# Shaping a minibinder against a putative lysine decarboxylase

The target is a bacterial protein annotated as a putative lysine decarboxylase, and the sequence used here may be just one domain of it. Its binding site combines a beta strand available for backbone pairing, neighboring helices, and loops rich in proline and aromatic residues.

Target sequence: MPKKPLIDQLHHEDAWRLFRILAEFVEGFETLSEIEVPLVSVFGSARFGEGHPAYALGYRLGKALAEAGYGVVTGGGPGVMEAVNRGAYEAGGVSVGLNIELPHEQKPNPYQTHALSLRYFFVRKVLFVRYAHAFVFLPGGLAPWTSFPRSWSSSRRKRSTLSPSSPWTGPTGRVYFPGWPS

The starting design, a 74-residue minibinder: MSKKRVRYVITMPYKSGDLSIGVIIESDDKEEVEKLLEAFLKFLKELVEDGLMSPDEEFKVIAGEEPVDDEEEE

Predicted structure:
Amino acid sequence: MPKKPLIDQLHHEDAWRLFRILAEFVEGFETLSEIEVPLVSVFGSARFGEGHPAYALGYRLGKALAEAGYGVVTGGGPGVMEAVNRGAYEAGGVSVGLNIELPHEQKPNPYQTHALSLRYFFVRKVLFVRYAHAFVFLPGGLAPWTSFPRSWSSSRRKRSTLSPSSPWTGPTGRVYFPGWPS
Amino acid sequence: MSKKRVRYVITMPYKSGDLSIGVIIESDDKEEVEKLLEAFLKFLKELVEDGLMSPDEEFKVIAGEEPVDDEEEE
Repeated sequence: MPKKPLIDQLHHEDAWRLFRILAEFVEGFETLSEIEVPLVSVFGSARFGEGHPAYALGYRLGKALAEAGYGVVTGGGPGVMEAVNRGAYEAGGVSVGLNIELPHEQKPNPYQTHALSLRYFFVRKVLFVRYAHAFVFLPGGLAPWTSFPRSWSSSRRKRSTLSPSSPWTGPTGRVYFPGWPS
Repeated sequence: MSKKRVRYVITMPYKSGDLSIGVIIESDDKEEVEKLLEAFLKFLKELVEDGLMSPDEEFKVIAGEEPVDDEEEE
């Protein structure tokens, strides 16, 4: 085939890229907005398999969230992500994977009730945040922790510390006593 | 600005040895925030009881109220 000028190639690639981005957002918003349980996004390493303590931690977290009535959202990969999805899945809960569609090594785990295939990381990041009621960062989590707390450090935020010496009053007025979680 | 919605933020950074856990709870529903907090605190208690986390370090609950920005979410 004759090779088009570079500028024409860039225009074609931009058009298809834009179309794919829009399609990913549409599918993501449709899938996630139809889930009736509140969602928690959980981040963790793809590298810690079943023998690693972080895997057990992820499994227990996913199970605990599902039993409390929450769905989980992960990057859909192996390791801690798989453990979290598996814990929720095996407890009968909603288990979402925001899988990456790239040729490099990350395979979707088999414990997803809802699976999306995303090529664009920024679409995936939006979907992680848009529908989540909480975020949990387990060992090896890749989400930028500092991105979430920045707005909170610069606002009218009241600060409190739950510690052995001081009870803490929550938003509804419930008092949490020292020694939690012991 | 508007007092229609307030975002409750609970940040629970925890680190002991090689184990690190971060939790951010963010909702404009006070009861949802406390339900999530209690679920996570129960989970942490179970980890301590099972020896998967050290009982010697306290996690911190950094709680705040922020008005929701003018940007729409839905």

All structures and binding effects described here are computed, not measured.

At the start, the binder's second strand pairs with target His133, Phe135 and Phe137. The binder's helix lies against target Leu57, Arg60, Leu61 and Tyr70, and also reaches the long loop around target Pro171. Each trial mutates the running best, and its mutations carry forward only if predicted binding improves.

## The pairing strand and the tail

The first trial changes binder serine 20 to isoleucine, isoleucine 24 to leucine and glycine 64 to tyrosine. Ser20 and Gly64 only graze the target, while Ile24 rests against target Phe135, Phe137, Phe148 and Trp152. This set is predicted to underperform the running best. Binder Leu24 keeps its backbone pairing but loses target Phe137 and Phe148. Isoleucine's branch near the backbone may suit this strand better, though the three effects cannot be separated.

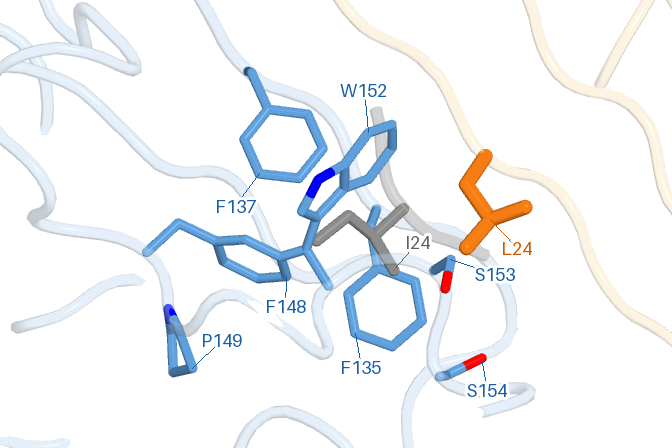
Binder isoleucine 24 to leucine near target Phe135, Phe137, Phe148 and Trp152, with the old side chain gray, the new one orange and target residues blue. These views use one predicted model apiece and draw its polar contacts as dashes; the text follows the consensus of the predictions, so the two can differ.

Next, binder glutamate 74, a tail residue with no lasting target contact, goes to asparagine. With this mutation, computed binding comes out about equal to the running best. Asn74 finds no partner either, so its side chain probably matters little.

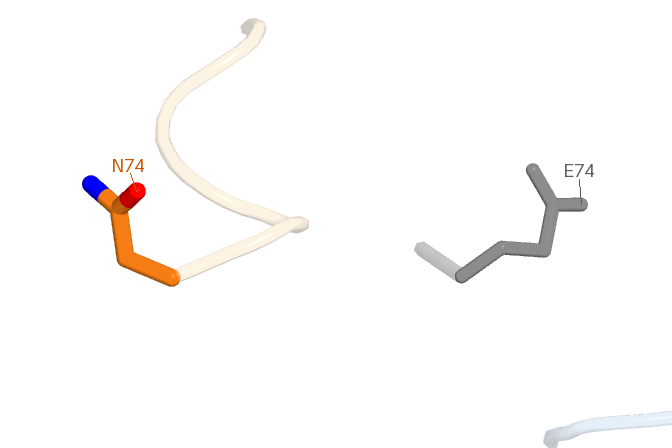
Binder glutamate 74 to asparagine, with the old binder laid onto the new pose and no target residue close enough to draw.

Binder serine 20 to threonine, lysine 30 to glutamine and glutamate 73 to asparagine come together. Ser20 skims target residues 137 to 139, Lys30 leans on target Pro171, and Glu73 brushes target Arg130. Following these mutations, the modelled complex shows severely impaired binding. No reliable placement of the binder emerges, so contacts cannot explain why.

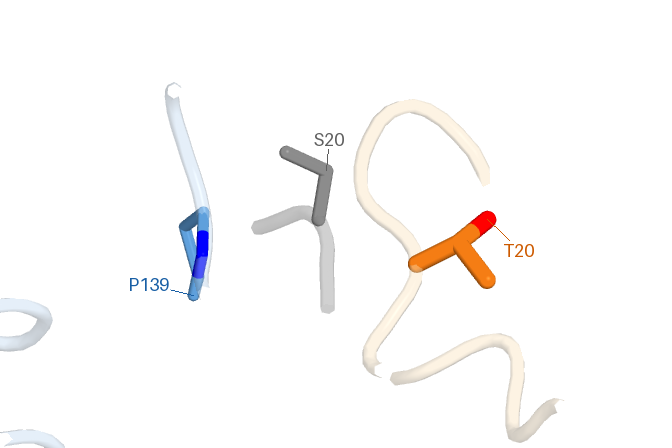
Binder serine 20 to threonine beside target Pro139.

## Along the binder's helix

This trial takes binder glutamate 32 to leucine, lysine 35 to arginine and glutamate 73 to proline. Glu32 and Lys35 lie against target Tyr70, Glu32 with a hydrogen bond, while Glu73 grazes target Arg130. The resulting binder is predicted to engage the target more tightly than the running best does, and all three mutations carry forward.

Binder Leu32 now nestles against target Pro38 and His133, and binder Ser27 gains a hydrogen bond to that histidine. Binder Arg35 and Pro73 make little or no contact. A nonpolar side chain covering two rings is a plausible benefit, but leucine is not tested alone.

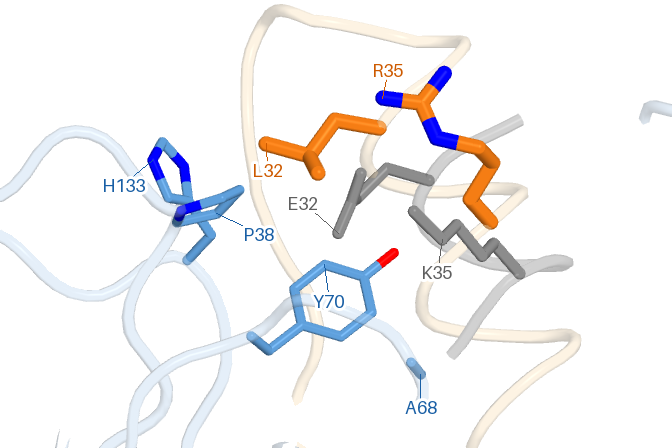
Binder glutamate 32 to leucine and lysine 35 to arginine, near target Pro38, Tyr70 and His133.

Farther along, binder phenylalanine 43 goes to leucine and lysine 45 to glutamate. Phe43 sits among target Leu57, Arg60, Leu61 and Ala64, whereas Lys45 has no stable partner. Engineered into the running best, the pair greatly loosens predicted binding. Binder Leu43 reaches only target Arg60 and Leu61, suggesting that it underfills the space along this helix. The charge reversal at 45 may also contribute.

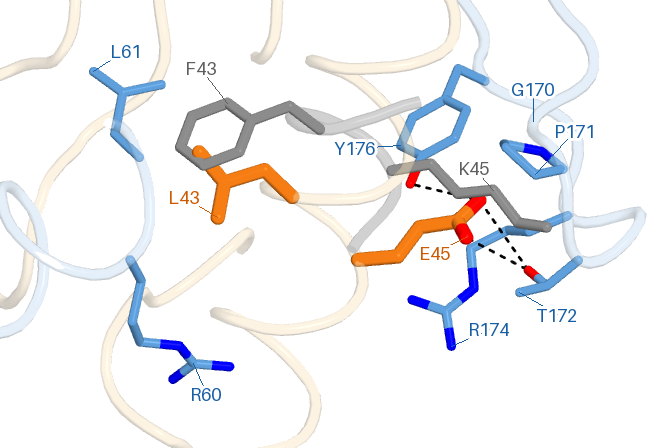
Binder phenylalanine 43 to leucine and lysine 45 to glutamate, with target Arg60, Leu61, Gly170 and Pro171.

## The third strand and the loop before it

Binder glycine 64, which just brushes target Ser160, changes to tyrosine. In terms of computed binding, this is an improvement over the running best, and it is kept. Tyr64 lies against target Trp152 and Lys158 and hydrogen-bonds to the tryptophan's backbone. Its ring and hydroxyl probably supply contacts that glycine cannot. The same mutation was part of the first trial's losing set, so a group's result need not hold for each member.

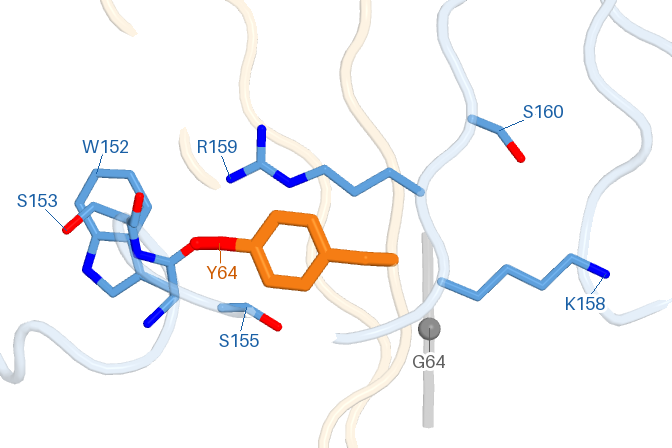
Binder glycine 64 to tyrosine near target Trp152, Lys158 and Ser160.

Binder leukine-to-valine replacement at position 44 is paired with phenylalanine 59 to isoleucine. Both Leu44 and Phe59 touch target Trp180, and Phe59 also meets target Pro178. The pair falls short of the running best in predicted binding. Binder Ile59 retains the tryptophan and adds a backbone hydrogen bond to target Leu162, but binder Val44 loses contact. Valine may simply be too short, although the whole binder also shifts.

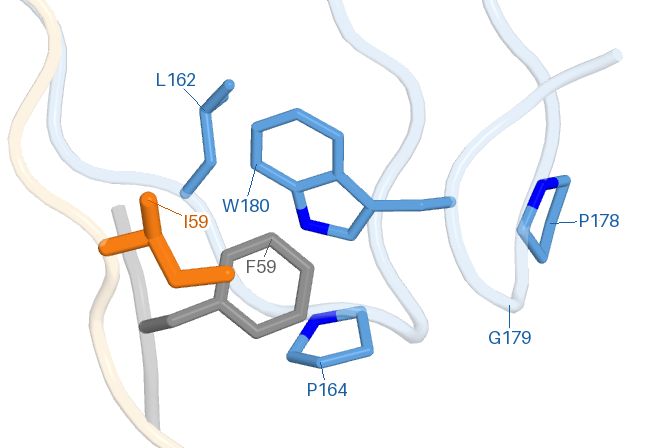
Binder phenylalanine 59 to isoleucine among target Leu162, Pro164, Pro178 and Trp180.

## The center of the interface

Binder isoleucine 24, phenylalanine 43 and lysine 60 each change to leucine. Ile24 contacts target Phe135 and Phe137, Phe43 spans the target helix from Leu57 to Ala64, and Lys60 touches target Thr161. With these mutations, predicted binding comes out far weaker than for the running best. The new leucines miss target Phe137, Leu57 and Thr161, respectively. Being hydrophobic seems insufficient here without a matching shape.

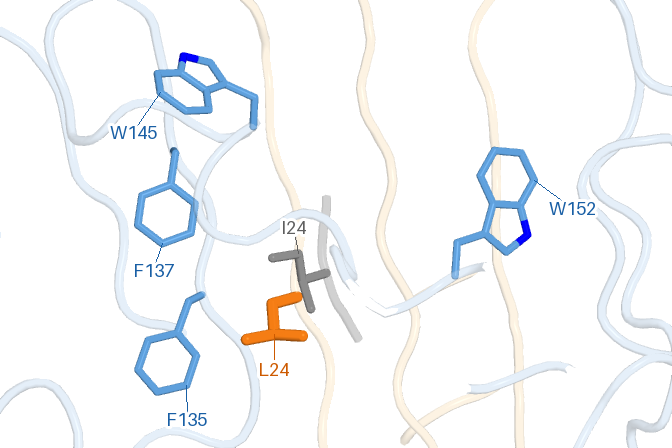
Binder isoleucine 24 to leucine with target Phe135, Phe137, Trp145 and Trp152.

The next set is binder serine 20 to aspartate, glycine 22 to aspartate and proline 67 to glutamate. Ser20 lightly touches target Leu57 and residues 137 to 139, Gly22 pairs with the backbone of target Phe137, and Pro67 meets target Arg157. Afterward, the complex shows sharply impaired computed binding. Binder Asp22 keeps the pairing but presses against the phenylalanine, while binder Glu67 gains a backbone bond to target Lys158. Placing carboxylates beside nonpolar residues probably costs them favorable contact with water.

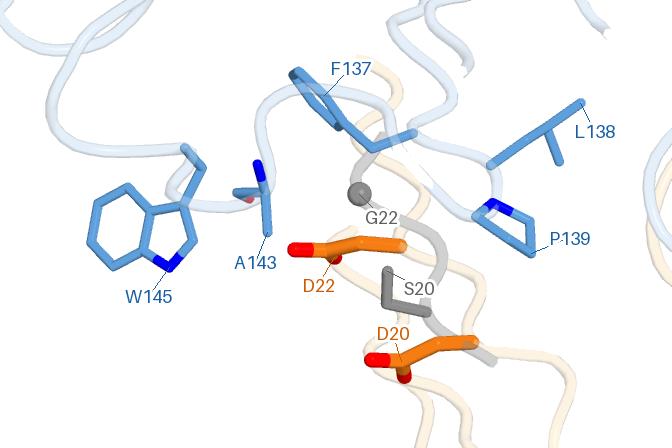
Binder glycine 22 and serine 20 to aspartate, near target Phe137, Leu138 and Pro139.

Binder phenylalanine 43 to tryptophan arrives with phenylalanine 59 to leucine. Phe43 contacts target Leu57, Arg60, Leu61 and Ala64, and Phe59 contacts target Pro178 and Trp180. This binder is expected to hold the target more tightly than the running best does, and both mutations stay.

Binder Trp43 reaches target Leu138 and hydrogen-bonds to the backbone of target Leu57, while binder Leu59 retains target Trp180. Tryptophan offers a broader ring and an NH donor that phenylalanine lacks. That could explain the gain and fits the losses with leucine at 43, though position 59 may share the credit.

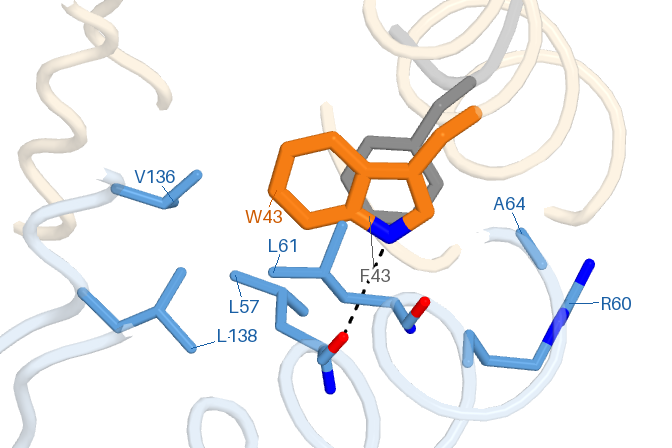
Binder phenylalanine 43 to tryptophan among target Leu57, Arg60, Leu61 and Leu138.

## Polar residues at the edges

Binder glutamate 46, in glancing contact with target Arg60, becomes aspartate. For predicted binding, this is neither a gain nor a loss, so glutamate stays. Asp46 has the same charge and the same faint contact, which likely explains the tie.

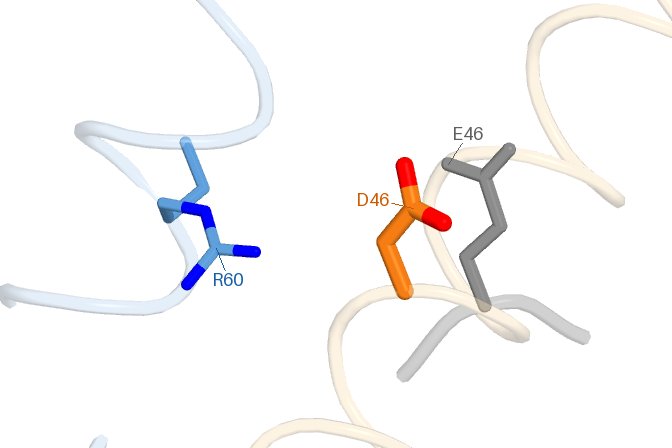
Binder glutamate 46 to aspartate beside target Arg60.

Binder glutamate 26, whose backbone pairs with target His133, changes to threonine. The variant matches the running best in computed binding and is not kept. Thr26 adds contact with target Phe135 and preserves the backbone bond, which may be this position's main contribution.

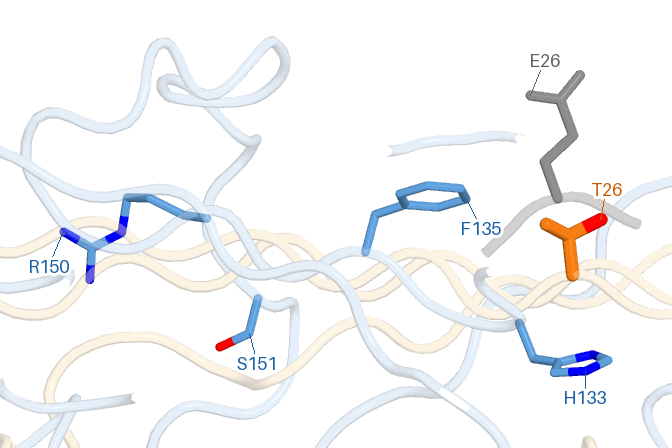
Binder glutamate 26 to threonine near target His133 and Phe135.

Binder lysine 30 goes to glutamine and glutamate 34 to tyrosine. By now Lys30 only skims target Thr172, and Glu34 has no persistent contact. Built into the running best, these mutations loosen modelled binding substantially. Neither new residue engages the target, but the binder shifts and its Phe40 loses target Val40. The effect may be indirect, as local contacts do not explain it.

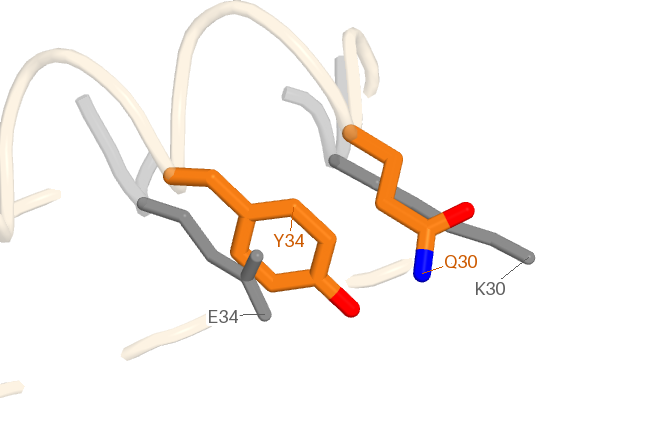
Binder glutamate 34 to tyrosine and lysine 30 to glutamine, with the old binder laid onto the new pose and no target residue close enough to draw.

## Around the target's aromatic residues

Binder isoleucine 10 to tyrosine, isoleucine 24 to valine and glutamate 38 to arginine follow. Only Ile24 has steady contacts, with target Phe135, Phe137 and Trp145. In predicted binding, this is a large step backward from the running best. Binder Val24 keeps the backbone bond but loses the aromatic packing, and the other two remain unengaged. Valine also branches near the backbone, so isoleucine's extra reach may matter as well.

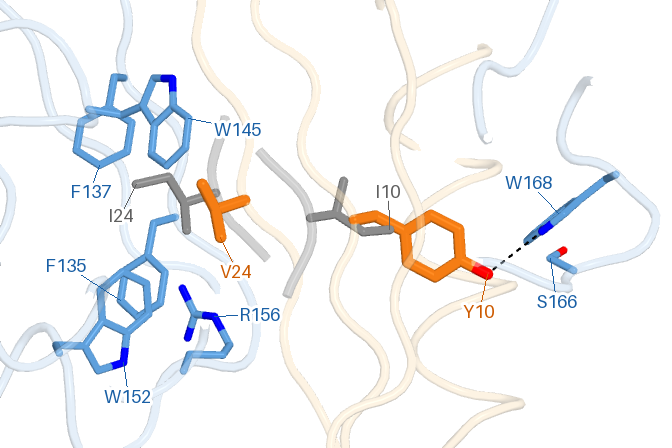
Binder isoleucine 24 to valine and isoleucine 10 to tyrosine, with target Phe135, Phe137, Trp145 and Trp168.

Binder leucine 59, resting on target Trp180, changes to tyrosine. This mutation is predicted to underperform the running best by a wide margin. Tyr59 makes no stable contact, and binder Leu44 also loses the tryptophan. The bulky phenol may fit this loop poorly and displace the binder.

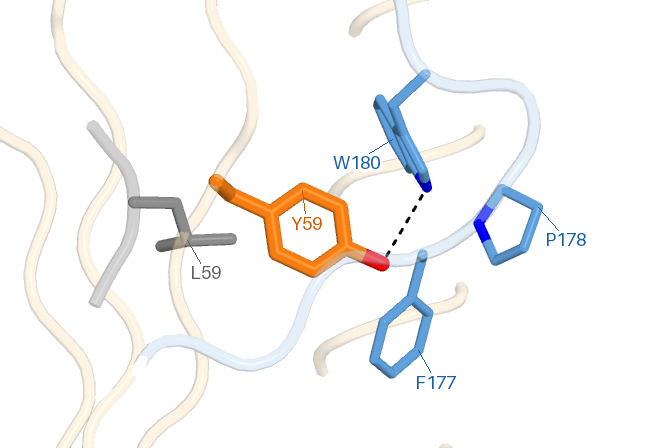
Binder leucine 59 to tyrosine near target Phe177, Pro178 and Trp180.

Binder leucine 37 goes to isoleucine and leucine 44 to phenylalanine. Leu37 currently lacks a steady partner, while Leu44 touches target Trp180. With this pair, computed binding comes out much weaker than for the running best. Binder Ile37 picks up target Phe177, but binder Phe44 loses contact. The ring may be awkward to accommodate, and isoleucine generally suits a helix less well than leucine does.

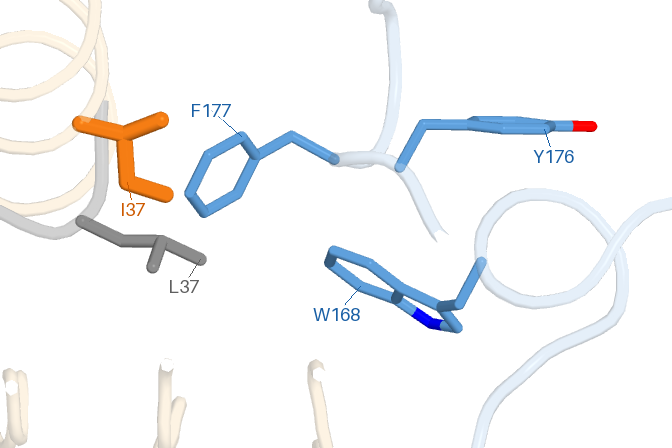
Binder leucine 37 to isoleucine near target Trp168, Tyr176 and Phe177.

Binder glutamate 34 to aspartate, leucine 37 to glycine and tyrosine 64 to glycine alter residues that now have no consistent target contact. Following these mutations, the modelled complex shows greatly impaired binding. The replacements are also unengaged, and neighboring helix contacts disappear. Glycine may destabilize the helix or remove internal packing that supports the interface.

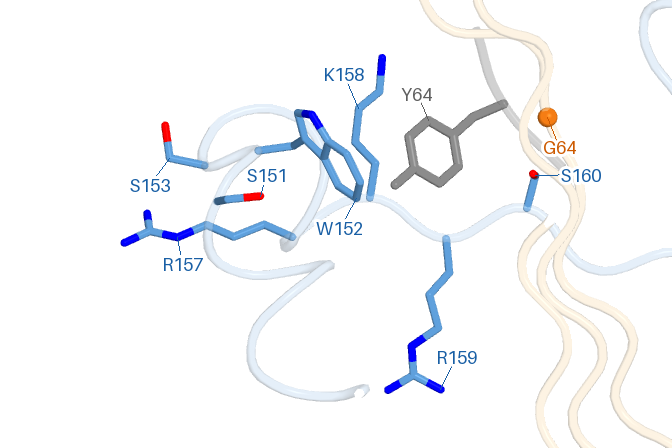
Binder tyrosine 64 to glycine with target Trp152, Lys158 and Ser160.

Binder glutamate 26 changes to arginine and leucine 59 to asparagine. Glu26 pairs with the backbone of target His133, and Leu59 touches target Trp180. The binder bearing both is predicted to engage the target more tightly than the running best does, and replaces it.

Binder Arg26 keeps the backbone bond, while binder Asn59 leaves the tryptophan. In the shifted complex, binder Thr11 meets target Trp145 and binder Ser27 settles against target His133. This repositioning may help, but neither mutation is isolated. Tyrosine at 59 also gave up target Trp180, so losing that contact explains neither outcome alone.

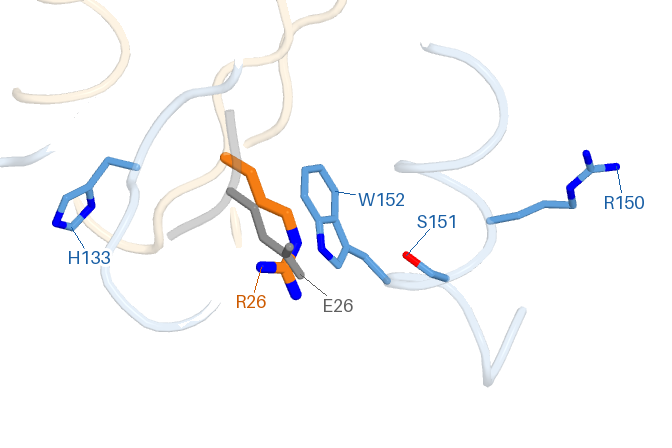
Binder glutamate 26 to arginine near target His133, Arg150, Ser151 and Trp152.

## What this target wants from a binder

That trial yields the best design overall: MSKKRVRYVITMPYKSGDLSIGVIIRSDDKELVERLLEAFLKWLKELVEDGLMSPDEENKVIAYEEPVDDEEPE

It carries Arg26, Leu32, Arg35, Trp43, Asn59, Tyr64 and Pro73. Its predicted binding is far better than the starting design's, and its interface is modelled with confidence.

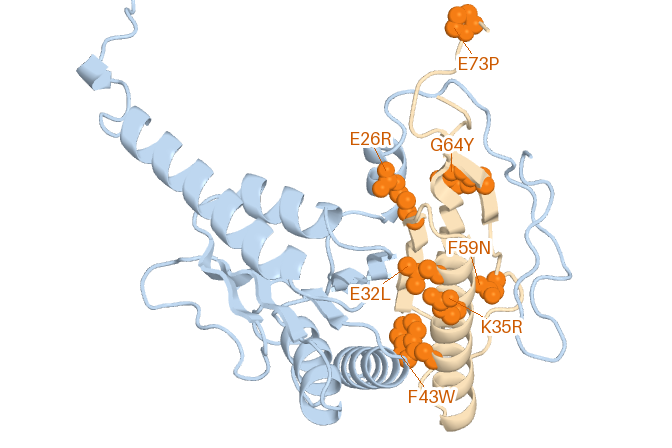
The final complex, with the target pale blue, the binder pale orange and side chains that differ from the start as orange spheres.

The predictions favor a binder strand whose positions 22, 24 and 26 pair with target Phe137, Phe135 and His133. Isoleucine appears to suit the aromatic surface at 24, while 26 accepts varied polar side chains.

On the binder's helix, they favor leucine at 32 and 36 beside target Tyr70 and His133, phenylalanine at 40 against target Val40, Leu61 and Val136, and tryptophan at 43 for both packing and a hydrogen bond. Binder Asp50 adds a salt bridge to target Arg60.

The predictions argue directly against tyrosine at binder position 59. Evidence from combined mutations also discourages leucine or valine at 24, leucine at 43, acidic residues at 20 and 22, and replacing binder Lys30, Leu37 or Leu44. Even helix residues with little target contact deserve care, since they may hold the contacting ones in place.